A minibinder against a Flavobacteriales GSKIP domain-containing protein

The starting design is an 84-residue helical minibinder that lays its first and third helices against the target, a GSKIP domain-containing protein from Flavobacteriales. All structures and binding outcomes described here come from computation, and none has been measured.

Target sequence, possibly one domain of the protein: MRWIENIPNKNFTINVYRHQEHYILKFEAGPMEQTYKIPMGLRPDLEAATQILTPEFLEEVRLQFNSMYLSLKKELDKS

Starting design: SSEIVRRLRRLMEQQVNFFRSLVSEETEDEELEEELVEAAEEAAEEIFESVARIADRMSARNAERALSDAMFPPFYELTSLAEQ

On the binder's first helix, Gln14, Gln15 and Asn17 form hydrogen bonds to the backbone of target loops. Binder Phe18 lies among the target's Ala29, Met32, Phe65, Asn66 and Tyr69, while Ser21, Leu22, Glu25 and Glu26 follow a target helix from Arg62 to Leu70. On the binder's third helix, Phe72, Tyr76, Thr79, Ser80 and Glu83 cover the target's Pro31 and the helical stretch from Tyr69 to Asp77. Each trial makes one mutation in the running best, which at first is this design.

In trial 1, Q14N has no predicted effect on binding to the target. Binder Gln14 hydrogen-bonds to target Thr13 and the backbone of Asn9 and Phe12, and rests against Lys10 and Phe12. Asparagine, one carbon shorter, keeps only the Asn9 bond and leans on Asn11 and Phe12. The longer amide's extra bonds seem to be worth little, and the running best is unchanged.

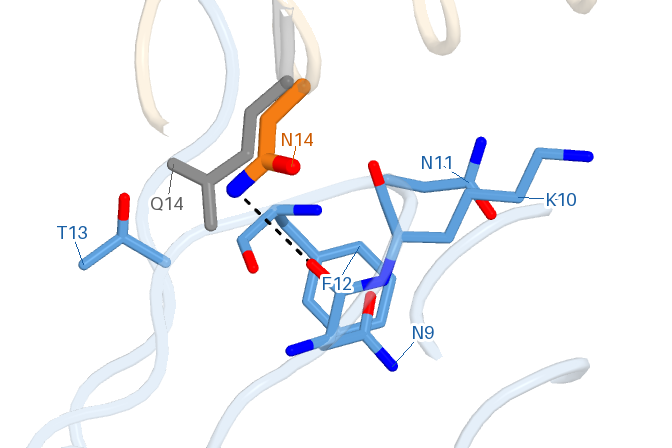
Q14N, with the old side chain in gray, the new one in orange and target Asn9, Lys10, Asn11, Phe12 and Thr13 in blue. These views use one predicted model apiece and draw its polar contacts as dashes; the discussion ignores those that don't recur across predictions.

L11I, in trial 2, leaves the binder's modelled hold on the target about as it was. Binder Leu11, on the first helix, only grazes target Thr13, and isoleucine makes no consistent contact. Reshaping a side chain so near the edge probably changes little, and leucine stays.

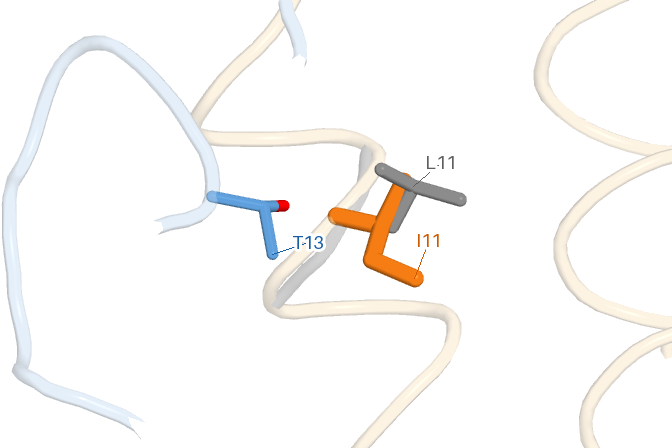
L11I beside target Thr13.

For the L11G variant of trial 3, the predicted strength of binding persists. Glycine removes the side chain and with it the faint contact with target Thr13. That even this is tolerated suggests binder position 11 contributes little to the interface. The mutation is not kept.

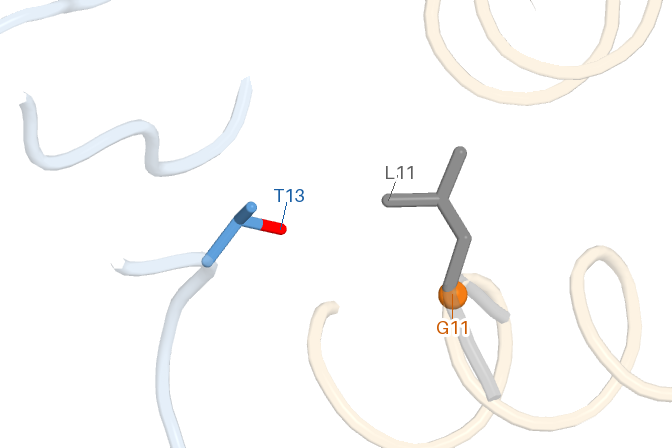
L11G beside target Thr13.

With T79V, in trial 4, recognition of the target is predicted to improve greatly. Binder Thr79, on the third helix, lies against target Tyr69 and Lys73, and valine meets the same residues. The side chains are nearly the same shape, but valine has a methyl in place of the hydroxyl. An aromatic ring and the hydrocarbon stem of a lysine probably suit a wholly nonpolar neighbor, especially as the hydroxyl had no bond to the target. Binder Tyr76 also gains a hydrogen bond to the backbone of target Asp77. T79V enters the running best.

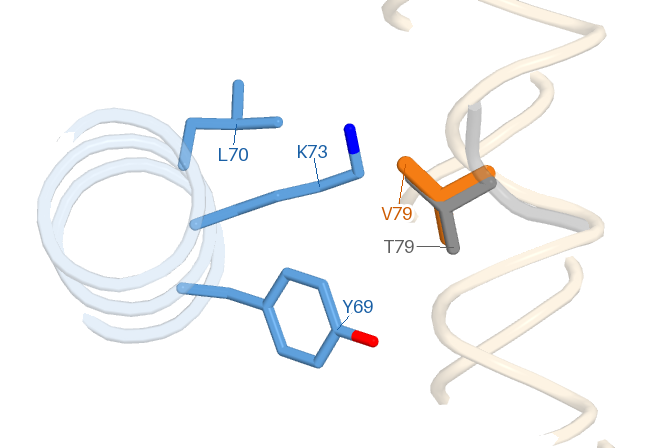
T79V with target Tyr69, Leu70 and Lys73.

Trial 5, Y76Q, is computed to be unfavorable. Binder Tyr76 lies along target Lys73 and Leu76 and hydrogen-bonds to Asp77, including its backbone. Glutamine keeps the Lys73 contact and a bond to Asp77, and adds a backbone hydrogen bond to Tyr69, but loses Leu76 and the Asp77 backbone. Elsewhere, binder Phe18 loses contact with target Ala29, and binder Glu83 no longer nestles against Lys73. A flexible amide apparently replaces only part of what the ring and hydroxyl do, so tyrosine is retained.

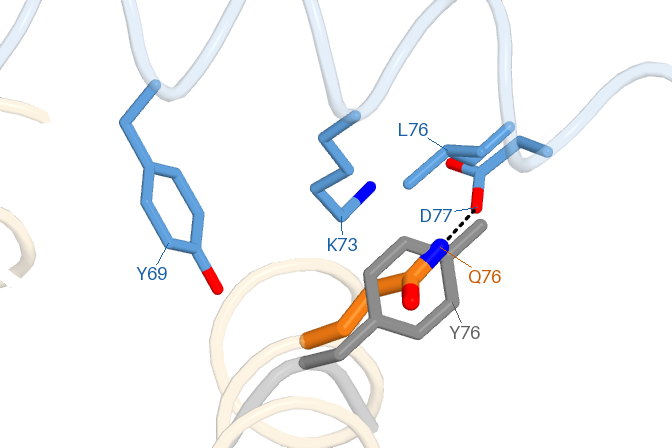
Y76Q with target Tyr69, Lys73, Leu76 and Asp77.

In trial 6, Q14T tightens the predicted hold relative to the running best. Threonine gives up the glutamine's hydrogen bonds to target Asn9, Phe12 and Thr13 and simply sits against Asn11 and Phe12. Its neighbors on the binder gain: Gln15 bonds to the backbone of target Gly30, Asn17 settles against Lys10, and Ser21 bonds to Asn66. Asparagine touched the same loop residues without benefit, so shortening alone is an unlikely explanation. The compact, branched threonine may let the whole helix seat better. Q14T is carried forward with T79V.

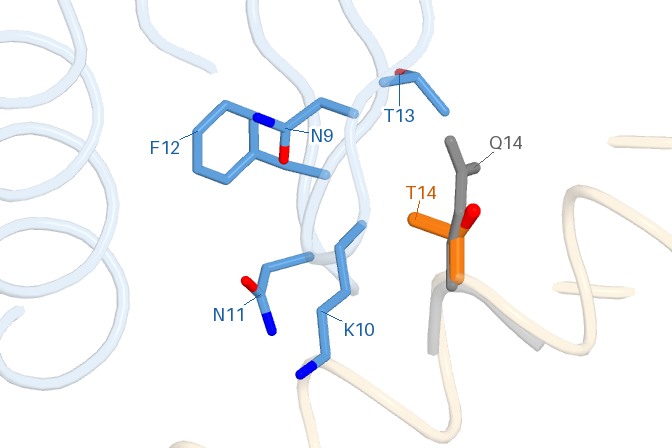
Q14T with target Asn9, Lys10, Asn11, Phe12 and Thr13.

For R10A, in trial 7, computed binding strength holds steady. Binder Arg10 skims Pro8 and Asn9 in the target's loop, and alanine has no lasting contact. Neither the length nor the positive charge appears to matter much at this margin. The running best keeps arginine.

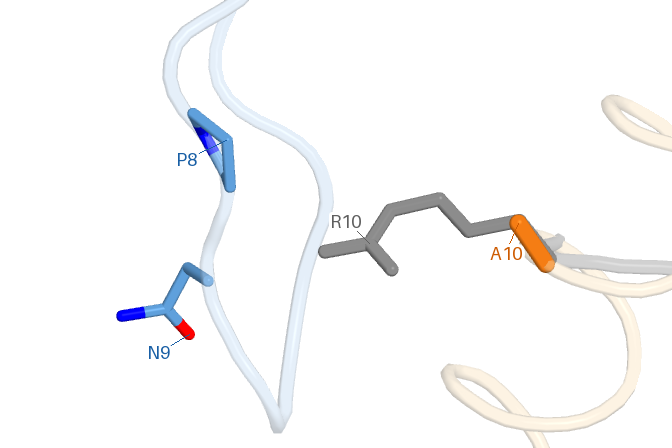
R10A near target Pro8 and Asn9.

Should L22Q be made, as in trial 8, recognition is expected to deteriorate sharply. Binder Leu22 fits against Asn66, Tyr69 and Leu70 on the target helix. With glutamine the binder cannot be placed on the target with confidence, so there are no new contacts to interpret. A reasonable inference is that this largely nonpolar patch needs a hydrophobic partner and cannot compensate for burying an amide. Leucine stays.

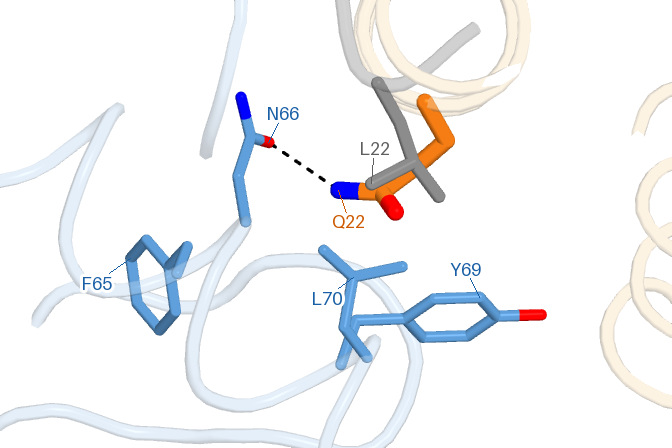
L22Q with target Phe65, Asn66, Tyr69 and Leu70.

E26V, in trial 9, is predicted to favor binding. Binder Glu26, further along the first helix, rests on target Leu70, and so does valine. A leucine offers nothing to a carboxylate, so a small hydrocarbon side chain is plausibly the better match. The gain comes even though binder Glu25 loses its salt bridge to target Arg62. The running best becomes Q14T+E26V+T79V.

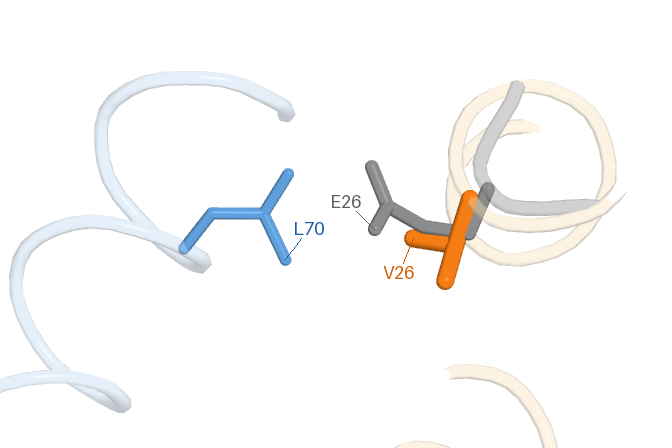
E26V beside target Leu70.

Y76V, in trial 10, loosens the modelled hold. Valine still touches target Lys73 and makes a backbone hydrogen bond to Tyr69, but the tyrosine's contact with Leu76 and its bonds to Asp77 are gone. Binder Glu83 again loses its close fit against Lys73. Valine seems too short to span this site and has no polar tip to offer, so it is set aside.

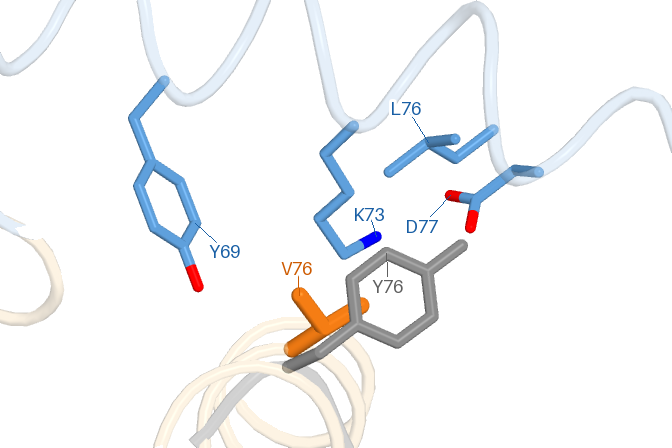
Y76V with target Tyr69, Lys73, Leu76 and Asp77.

For the F75I variant of trial 11, predicted binding is essentially level with the running best. Binder Phe75, on the third helix, only brushes target Tyr69, as does isoleucine. Other contacts lapse: binder Gln15 with the Gly30 backbone, binder Asn17's backbone bond to Asn11, and binder Phe72 with Tyr69. The contacts do not explain why these losses cost so little. Phenylalanine remains.

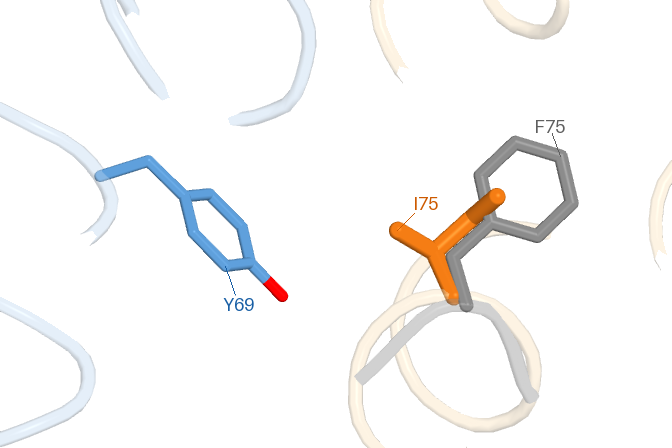
F75I beside target Tyr69.

With E83H, in trial 12, recognition is expected to deteriorate. Binder Glu83, near the end of the chain, lies against target Lys73 and forms a salt bridge with it, although it is also close to the like-charged Asp77. Histidine loses the Lys73 interactions and only glances off Leu70. Pairing with the lysine appears to be worth more than escaping the aspartate, and glutamate is kept.

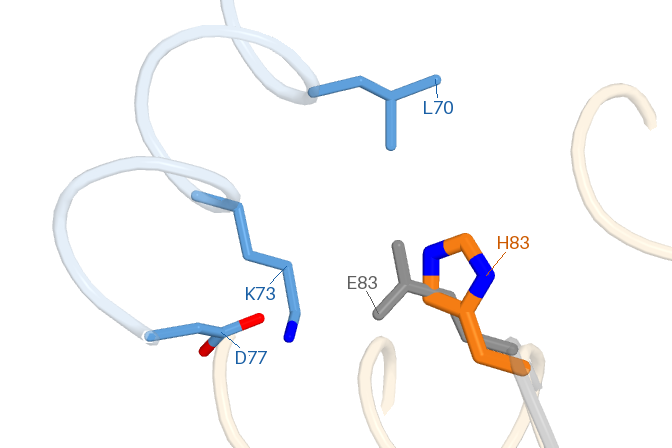
E83H with target Leu70, Lys73 and Asp77.

Trial 13, S21Y, is strongly unfavorable in the prediction. Binder Ser21 hydrogen-bonds to target Arg62 and Asn66, whereas tyrosine makes neither bond and lies against Asn11 and Arg62. Binder Thr14 shifts from target Phe12 toward Lys10, Asn17 loses its backbone bond to Asn11, and Glu83 loses its close fit against Lys73. Binder Phe18 gains contact with Asn66 and Glu25 regains its salt bridge to Arg62, but these do not compensate. The ring probably crowds the space between the target's loop and helix. Serine stays.

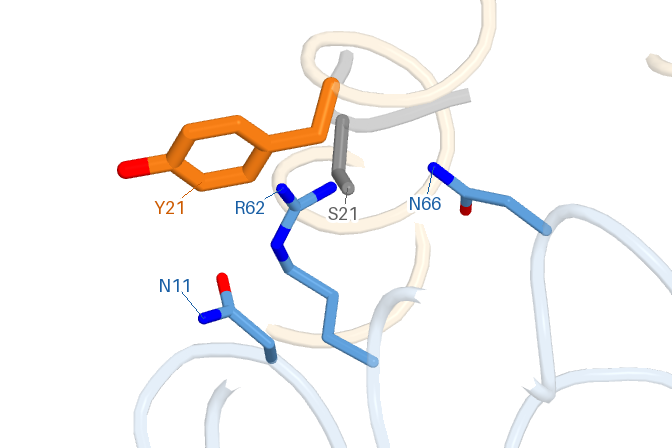
S21Y with target Asn11, Arg62 and Asn66.

Q15S, in trial 14, leaves the computed hold much as it was. Binder Gln15 reaches the backbone of target Gly30 with a hydrogen bond, while the shorter serine makes no reliable contact. Binder Thr14 also loses touch with target Asn11 and Phe12, and binder Phe18 gains Asn66. The Gly30 bond looks dispensable, but removing it brings no benefit and the running best stands.

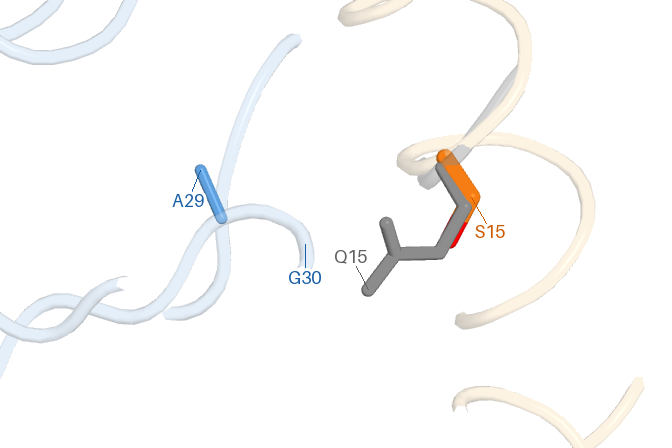
Q15S near target Ala29 and Gly30.

For Y76M, in trial 15, the predicted strength of binding shrinks. Methionine preserves the tyrosine's contacts with target Lys73 and Leu76, and adds both contact and a backbone hydrogen bond with Tyr69, but it makes no bond to Asp77. Binder Glu25 gains a salt bridge to Arg62 and contact with Asn66, while Glu83 once more loses its fit against Lys73. Glutamine kept an Asp77 bond without Leu76, methionine does the reverse, and valine keeps neither. All fall short, which suggests the site favors tyrosine's combination of a broad ring and a hydroxyl. Tyrosine is retained.

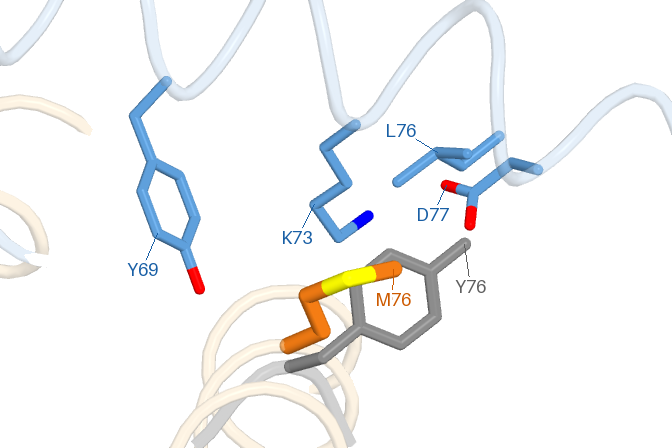
Y76M with target Tyr69, Lys73, Leu76 and Asp77.

Should S21W be made, as in trial 16, recognition is predicted to deteriorate severely. Tryptophan rests on target Arg62 and hydrogen-bonds to Asn11, but gives up the serine's bonds to Arg62 and Asn66. Binder Thr14 again trades target Phe12 for Lys10, and binder Asn17 loses its close contact with Lys10 and its backbone bond to Asn11. As with tyrosine, a large ring seems to unseat the first helix where a small hydroxyl fits. The mutation is not adopted.

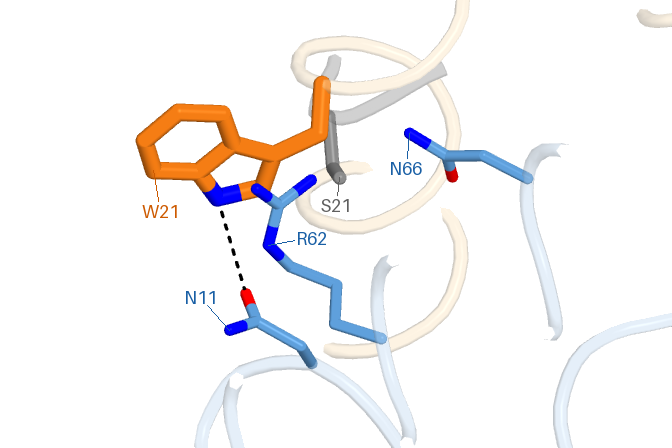
S21W with target Asn11, Arg62 and Asn66.

The best design overall is Q14T+E26V+T79V. It is predicted to bind far better than the starting design, and its interface is modelled with confidence.

Final design: SSEIVRRLRRLMETQVNFFRSLVSEVTEDEELEEELVEAAEEAAEEIFESVARIADRMSARNAERALSDAMFPPFYELVSLAEQ

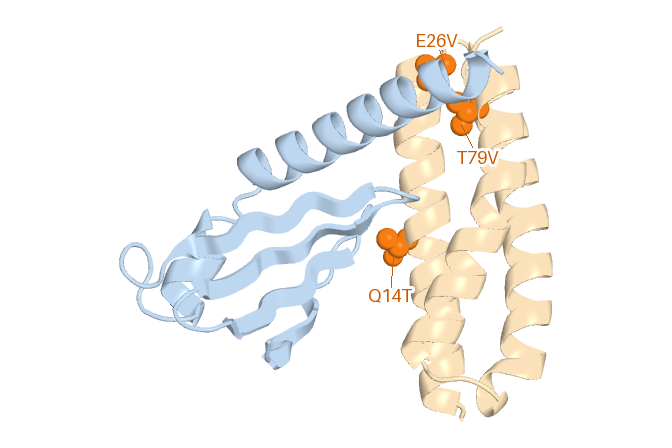
The whole final complex, with the target in pale blue, the binder in pale orange and the side chains that differ from the start as orange spheres.

The predictions favor a binder that covers the target's Tyr69, Leu70 and the stem of Lys73 with nonpolar side chains: leucine at binder position 22 and valine at 26 and 79. Binder Phe18 and Phe72 extend that surface toward target Met32, Phe65, Pro31 and Leu76, though neither was varied. Around this core they favor tyrosine at 76 to span target Lys73, Leu76 and Asp77, glutamate at 83 to pair with Lys73, a small hydrogen-bonding serine at 21 for Arg62 and Asn66, and a compact threonine at 14 against the Asn11 and Phe12 loop. Binder positions 10, 11, 15 and 75 tolerate the substitutions tried. The changes they weigh against are large rings at 21, polar side chains at 22, 26 or 79, replacing the tyrosine at 76, and giving up the salt bridge at 83.